# Fitting a helical minibinder to an antitoxin domain

How can a binder cover an oily patch of protein while satisfying the charged groups around it? Nonpolar side chains gain from leaving water, whereas buried charges need new partners. The target here, an antitoxin Xre/MbcA/ParS-like toxin-binding domain-containing protein, presents both side by side.

Target sequence: MELLERNGASRKGIMNKIDLPRELYSDPAVYIQAVREGISGQVLRQVVQALADDREIFARLMETNSSDLHRYYTRKSLGRSQSENLLDTLKLYIEAEEVFGDREVALEWLHVEVPALSGSRPVDLFDTFAGRGIVRQILRKISYGEFS

Starting binder, a 70-residue minibinder: MSELEKLKVDIELLLQVIEIQAKYVLRKAGSGDPAELERQVEAIARNAKIVVRLFEKLIEVERREREESS

Folding the sequences together gives this model.
């Protein structure tokens, strides 16, 4: 039995159901343009739906609460800093999936208390640039086995 | 943070990752994608080898510190 058959390299990733350009994270010009135009509220909705258990994180990124997050879904575009924070956070989920090789494993790790974070969960650090940087460093250690 | 404390934290991190991966493999053993399960088992093995290396470093650091404090 062939799978699309020989695996044209396409796997169902987080990006599969999100209306963002394929080159978003590989072409800086595309990334910058997306931030400058502002990410739509519909894309925000798609991201939240792809990561359904993390509504509180995205509410914090929008500087609102979980019950009000849906009000952002109908906006034509989010602000520039909101858009940048959203795209960087989404990239971090994608990076975690790549490191663990499975979305379910990655999401579980992102939600457990980690000793390297003084008992915080990785997702609890996602609402700041510095916090995402710390989580990214830990993921890099796991990915490359570079603990020394 | 001391060298010893950093090693302990890194060991704890890897053991936590191994636990999550192992629980996933057990949950999916009858129903999961065999290729994904194989990748997780291989990652467990790789991470376990790293834990051994870090533990060997931890033992050496402890031995060195005892000699320096005697």

The binder's first helix lies across the target's nonpolar F100, W109, I138, I142 and F147 and reaches its acidic D102, E104 and E108. The second helix adds contacts alongside. Every target residue discussed is numbered 100 or higher, and lower numbers belong to the binder. All structures and verdicts on binding come from computation rather than measurement.

## L14W + K28Y

Q: What happens when two positions on the binder's first helix become aromatic?

A: L14W + K28Y scores far below the starting design, which is kept. Binder L14 rests against target F147, whereas W14 meets K141, G145 and E146, and binder L13 also loses F147. Y28 replaces a salt bridge to target E104 with a hydrogen bond and packing. The bulky indole may disrupt the fit around F147, but either change could be responsible.

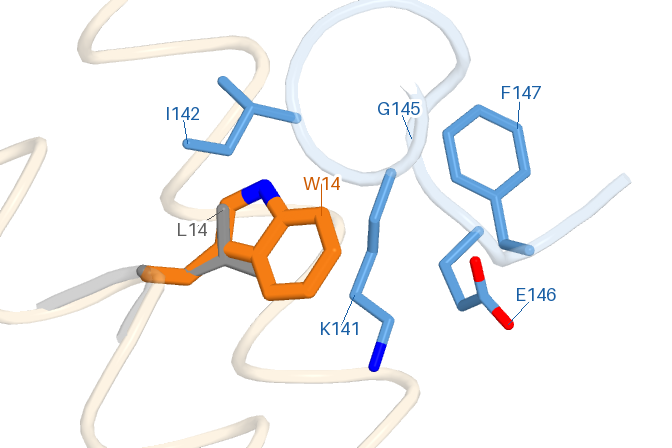
L14W near target K141, I142, G145, E146 and F147, with the old side chain gray, the new one orange and target residues blue. Only one of the repeated predictions is pictured each time, with dashes for its possible hydrogen bonds; the description keeps to bonds found in a majority of the models.

## E12A + V17I

Q: How does the binder fare with a glutamate trimmed and a valine enlarged?

A: With E12A + V17I the modelled interaction gets stronger, and this mutant becomes the best design so far. Both first-helix positions keep their target partners: P115 for residue 12, F100 and I142 for residue 17. Isoleucine's extra carbon may fill nonpolar space more snugly, and alanine favors a helix, but the contacts do not reveal which matters.

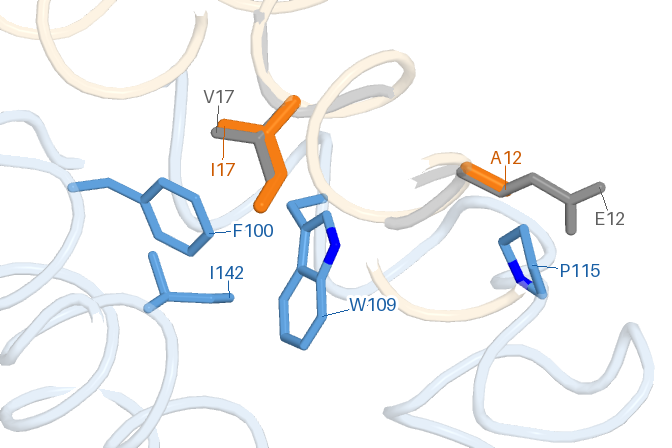
V17I and E12A with target F100, W109, P115 and I142.

## I20V + K28H

Q: What follows from valine at binder position 20 and histidine at 28?

A: I20V + K28H underperforms the best design so far in silico and is set aside. Binder I20 touches target E108 and W109, while the shorter V20 reaches only E108. H28 touches and hydrogen-bonds to target E104 in place of the salt bridge. Less cover for the tryptophan is a plausible cost, although this pair does not isolate it.

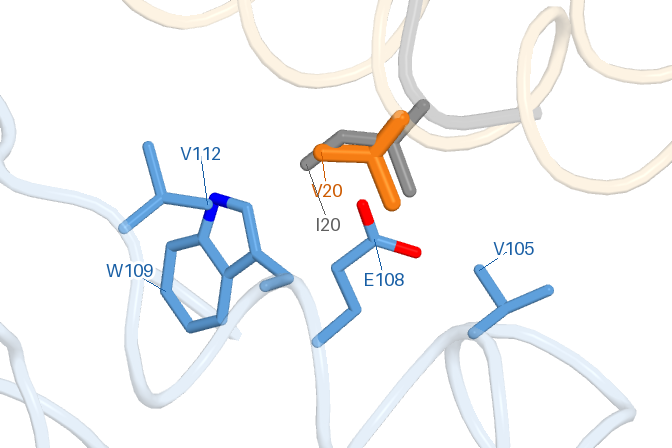
I20V beside target V105, E108, W109 and V112.

## L14F + Y24F

Q: How does the site respond to two phenylalanines on the first helix?

A: L14F + Y24F is predicted to be harmless, but brings no gain and is not adopted. Binder residue 14 shifts from target F147 to K141 and I142, and binder I50 also loses F147. F24 still lies against target D102, E104 and V105, without tyrosine's hydrogen bond to D102. That hydroxyl therefore seems dispensable.

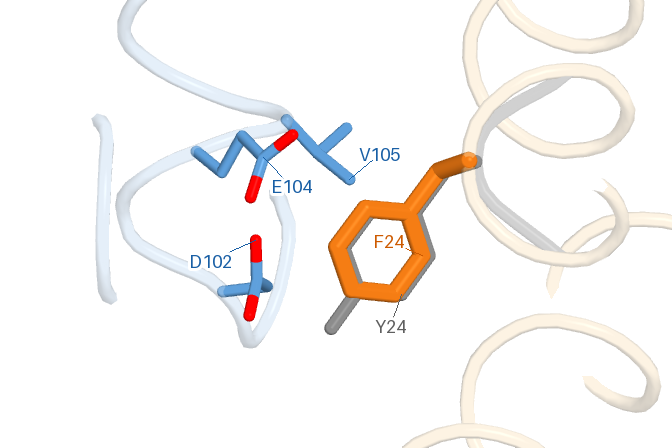
Y24F with target D102, E104 and V105.

## I17L + L54H

Q: What if binder isoleucine 17 becomes its isomer and the second helix takes a histidine?

A: The modelled interface deteriorates sharply with I17L + L54H, so both changes are dropped. L17 keeps target F100 and I142 and adds W109, which binder L13 loses. H54 retains target F147 and adds S148, while binder R27 loses its salt bridge to E104. Altered branching may displace a neighbor, or a polar ring may suit F147 poorly.

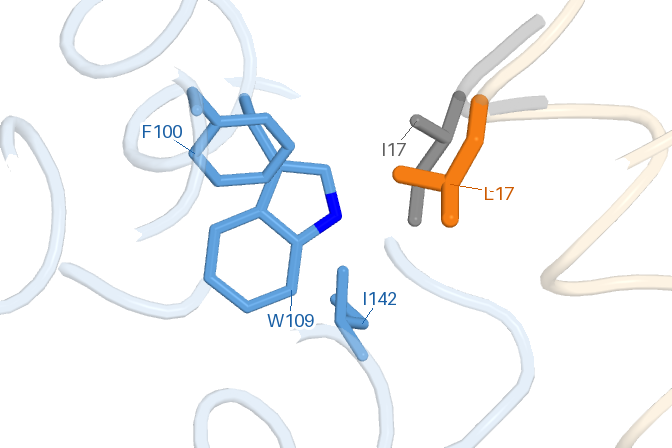
I17L among target F100, W109 and I142.

## L14F + I50T

Q: What does phenylalanine 14 do alongside a small polar residue on the second helix?

A: L14F + I50T scores about level with the best design so far, which stays. F14 leaves target F147 for K141, I142 and G145. T50 has no lasting target contact, whereas I50 touches F147, and binder D10 and L54 lose that ring too. The contacts do not explain why these losses cost so little.

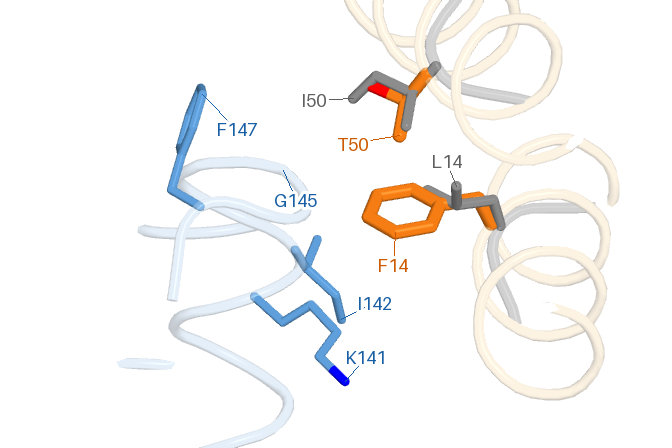
L14F and I50T with target K141, I142, G145 and F147.

## Y24H + K28H

Q: How do two binder histidines fare opposite the acidic patch?

A: Y24H + K28H outperforms the best design so far in silico and takes its place, with E12A + V17I carried along. Residue 24 leaves target D102 and hydrogen-bonds to E104, still touching E104 and V105. Residue 28 exchanges its E104 salt bridge for a hydrogen bond, and binder I20 gains target V105. Compact rings that donate hydrogen bonds may let the helix settle more closely, though neither change is tested alone.

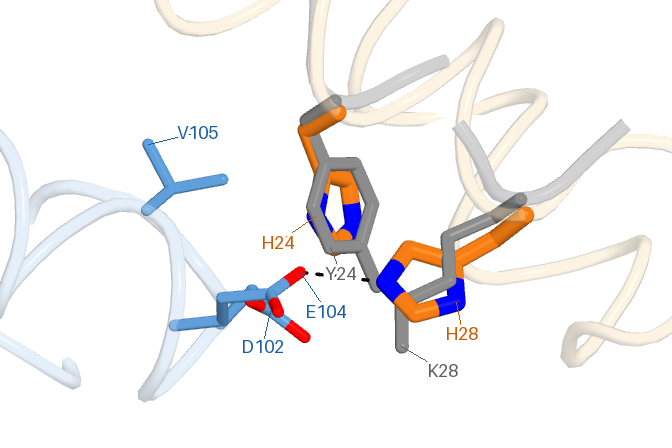
Y24H and K28H with target D102, E104 and V105.

## I20M + I50M

Q: What comes of exchanging an isoleucine on each helix for methionine?

A: I20M + I50M is predicted to be harmful and is discarded. M20 keeps target E108 and W109 but loses V105, while M50 adds G145 to its F147 contact. Binder K23 loses its salt bridge to E108, and binder H24 its hydrogen bond to E104. Taken with the earlier valine mutant, this suggests that position 20 prefers isoleucine's shape, though both mutants carry a second change.

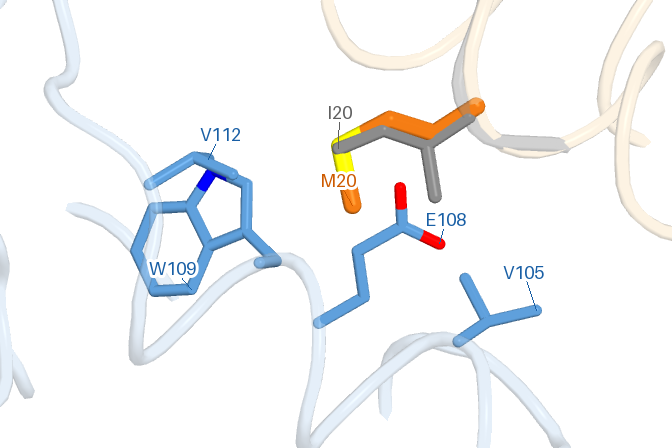
I20M beside target V105, E108, W109 and V112.

## V25I + E36A

Q: Binder E36 sits near the similarly charged target D102, so what happens when it becomes alanine and V25 becomes isoleucine?

A: V25I + E36A leaves the modelled interaction about as strong as before, and neither change is kept. A36, on the second helix, loses both the charge conflict and the contact with D102. Residue 25 has no stable target partner in either form, and binder H24 moves its hydrogen bond from E104 to D102. The repulsion may be mild, or its relief offset by lost packing.

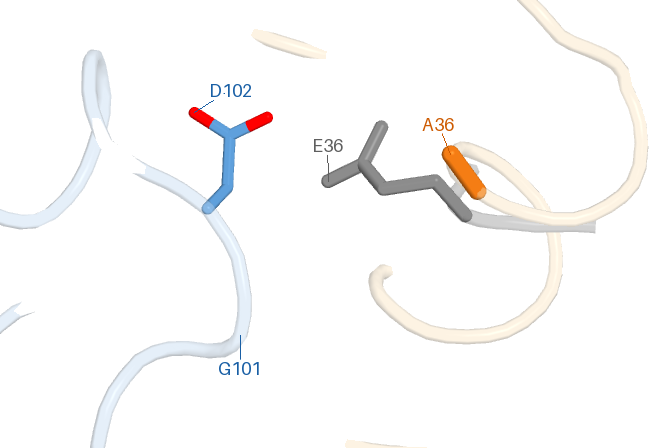
E36A near target G101 and D102.

## V9K + D10E

Q: What is the effect of longer, charged side chains early in the first helix?

A: V9K + D10E is predicted to be neutral, leaving the best design so far in place. K9 touches target A116 as valine does. E10 preserves the K141 salt bridge and F147 contact, and adds hydrogen bonds to target S148. Binder K57 meanwhile loses its bond to the S148 backbone, so the mutant may simply trade one polar partner for another.

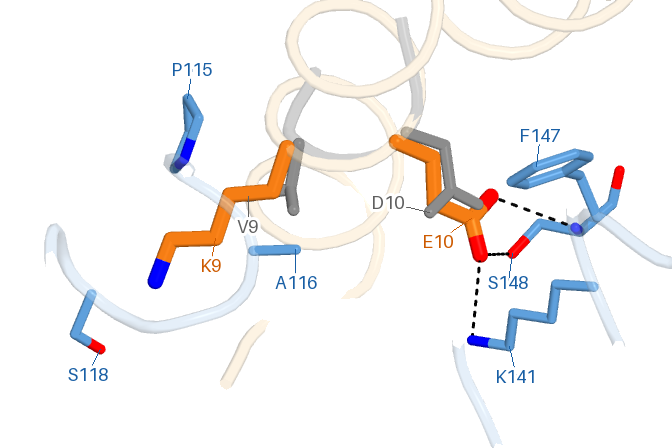
D10E and V9K with target P115, A116, K141, F147 and S148.

## L54I + I59K

Q: How does the second helix take isoleucine at 54 and lysine at 59?

A: In silico, L54I + I59K roughly matches the best design so far and is not carried forward. I54 lies against target F147 just as leucine does, and residue 59 makes no sustained target contact either way. Position 54 appears to accept different branching when size and nonpolar character are preserved.

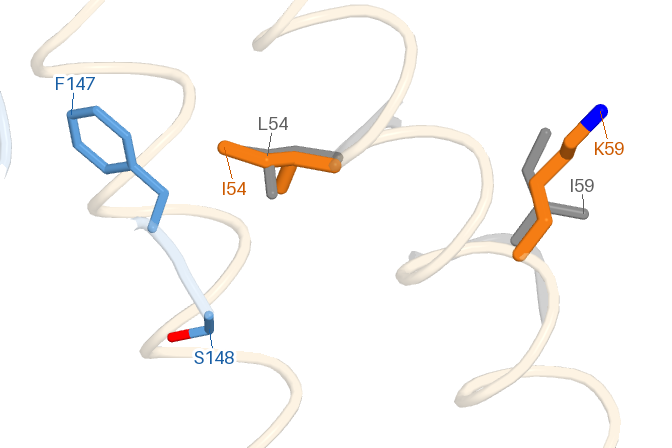
L54I and I59K, shown with target F147 and S148.

## L7S + E36Q

Q: What results from serine at binder position 7 and a neutral amide at 36?

A: The modelled interface neither improves nor deteriorates appreciably with L7S + E36Q, which is passed over. L7 only grazes target S148, so serine has little to lose. Q36 turns the charge conflict with target D102 into a hydrogen bond, but binder H24 loses its bond to E104. Once again, removing this charge brings no evident gain.

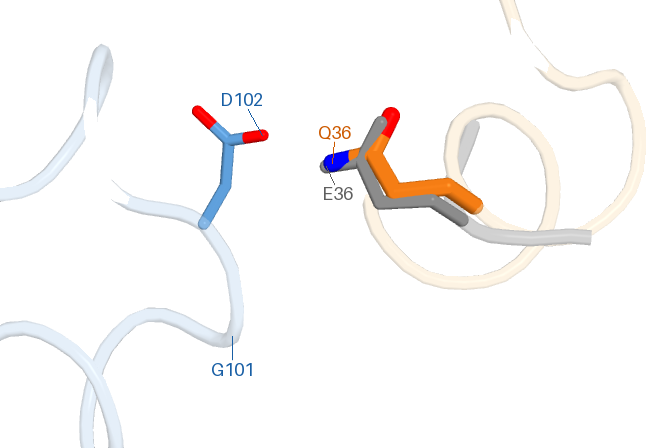
E36Q near target G101 and D102.

## L13V + Q16A

Q: What happens when two residues in the middle of the first helix are shortened?

A: With L13V + Q16A the modelled interaction gets much weaker, and the mutant is rejected. Binder L13 nestles against target W109, I138 and F147, whereas V13 merely brushes V114 and A116. Alanine cannot reproduce the hydrogen bond from Q16 to the backbone of target E113. A nonpolar anchor and a polar one disappear together, and either loss could matter.

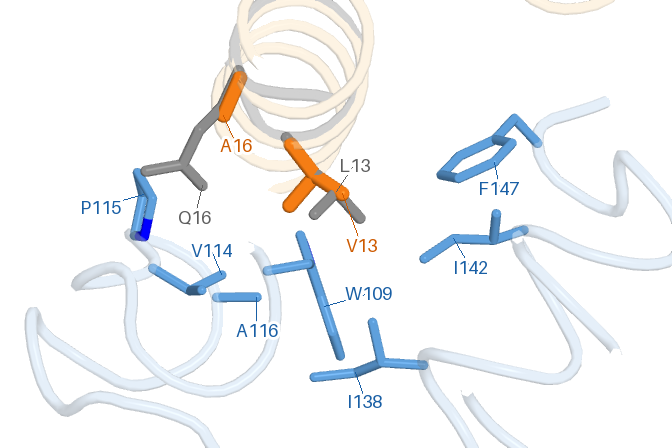
L13V and Q16A with target W109, V114, A116, I138 and F147.

## H24R + L54Y

Q: How does the binder fare with arginine facing the acids and tyrosine facing target F147?

A: H24R + L54Y scores far below the best design so far, which stands. R24 forms salt bridges with target D102 and E104 in place of histidine's hydrogen bond, and Y54 keeps F147 while bonding to its backbone. However, binder R27 loses its E104 salt bridge, E36 its D102 contact and K57 its bond to the S148 backbone. The larger side chains may compete with their neighbors, though their effects cannot be separated.

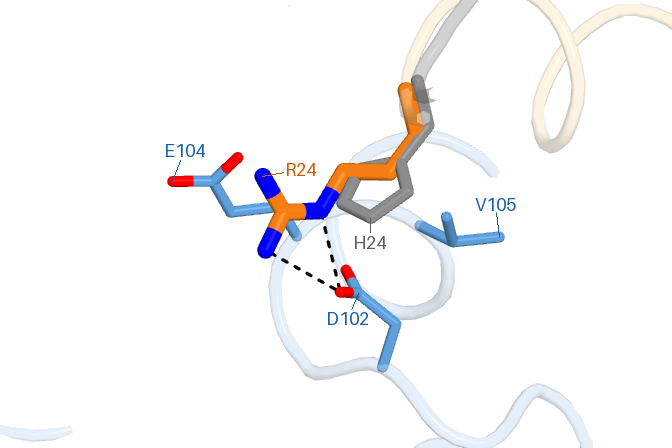
H24R with target D102, E104 and V105.

## R27K + K57R

Q: Does it matter which basic side chain occupies binder positions 27 and 57?

A: R27K + K57R makes little difference in silico and is not retained. R27 pairs with target E104 and E108, while K27 pairs only with E104. On the second helix, R57 loses lysine's hydrogen bond to the backbone of target S148. These links may contribute little because water competes for them.

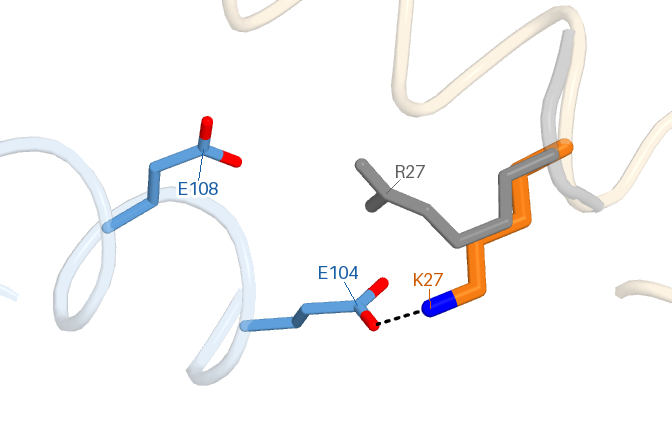
R27K opposite target E104 and E108.

## H28K + S31T

Q: What if binder position 28 returns to lysine while a loop serine becomes threonine?

A: H28K + S31T is predicted to be harmless, and the best design so far is unchanged. K28 restores a salt bridge to target E104 in place of a hydrogen bond, while binder H24 and R27 lose their polar links to that acid. Residue 31 has no lasting target contact in either form. This hints that Y24H matters more than K28H in their earlier joint gain.

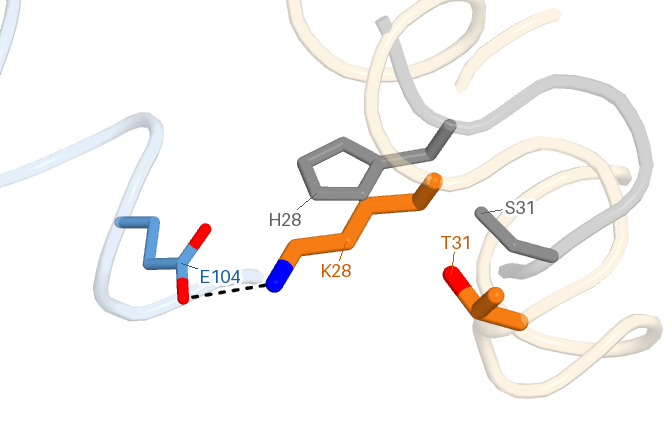
H28K and S31T, shown with target E104.

## L13V + I20V

Q: What do valines at binder positions 13 and 20 do when Q16 is left intact?

A: L13V + I20V underperforms by a wide margin in silico and is dropped. V13 keeps target F147 but exchanges W109 and I138 for P115 and A116. V20 loses V105 and W109, retaining only E108. Binder K23 and H24 also lose their polar links to E108 and E104, respectively. Valine seems too short to reach the target's tryptophan from either position.

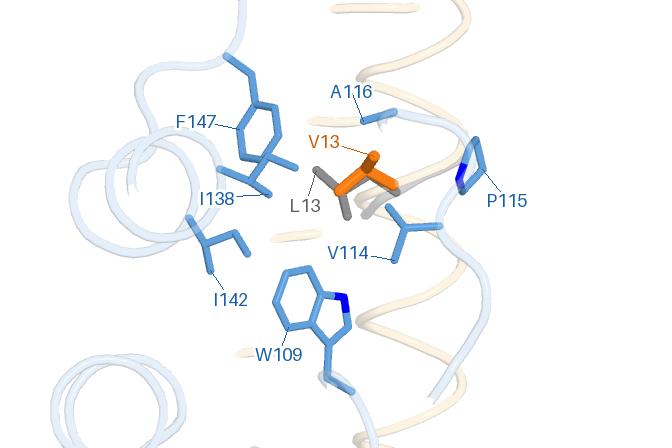
L13V with target W109, P115, A116, I138 and F147.

## L14K + L54H

Q: What follows when a leucine on each helix gives way to a polar residue?

A: L14K + L54H is predicted to be very harmful, so the leucines stay. Both touch target F147, whereas K14 hydrogen-bonds to the I142 backbone and H54 has no stable partner. Binder D10 and I50 lose F147 too, and H24 redirects its hydrogen bond from E104 to D102. Since L14F + I50T tolerates similar losses at F147, the likelier cost is placing these polar groups in nonpolar surroundings.

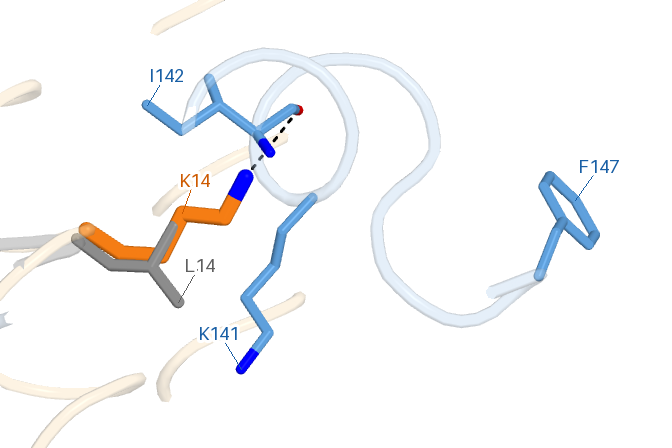
L14K beside target K141, I142 and F147.

## E12A + V17I + Y24H + K28H

The best design overall carries these four changes. It scores far above the starting design, and its interface is predicted with confidence.

Final sequence: MSELEKLKVDIALLLQIIEIQAKHVLRHAGSGDPAELERQVEAIARNAKIVVRLFEKLIEVERREREESS

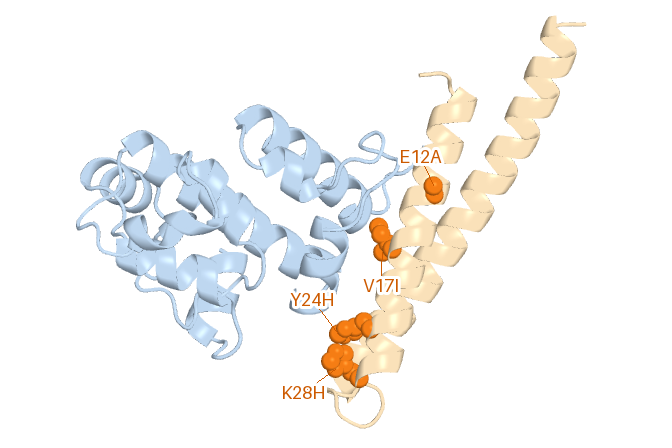
The whole final complex, with the target pale blue, the binder pale orange and side chains that differ from the start as orange spheres.

## What this target wants from a binder

The predictions favor a nonpolar stripe along the binder's first helix: leucine at 13 against target W109, I138 and F147, isoleucine at 17 against F100 and I142, and isoleucine at 20 against V105 and W109. Near target F147 they favor nonpolar residues, accepting leucine or phenylalanine at binder position 14 and leucine or isoleucine at 54.

At the acidic patch, the favored design has a compact hydrogen-bond donor, histidine, at binder position 24, with histidine or lysine at 28 and a basic residue at 27. Elsewhere it keeps an acid at 10 for target K141 and glutamine at 16 for the E113 backbone. Extra polar bonds at the edges, or removing the charge at binder position 36, bring no predicted gain.

Because the changes come in pairs, preferences at single positions remain inferences. With that limit, the predictions argue against shortening binder residues 13 or 20, using methionine at 20, placing tryptophan or lysine at 14, and putting a polar ring at 54. Arginine at 24 and tyrosine at 28 also call for caution, since each appears only in a mutant predicted to bind much more weakly.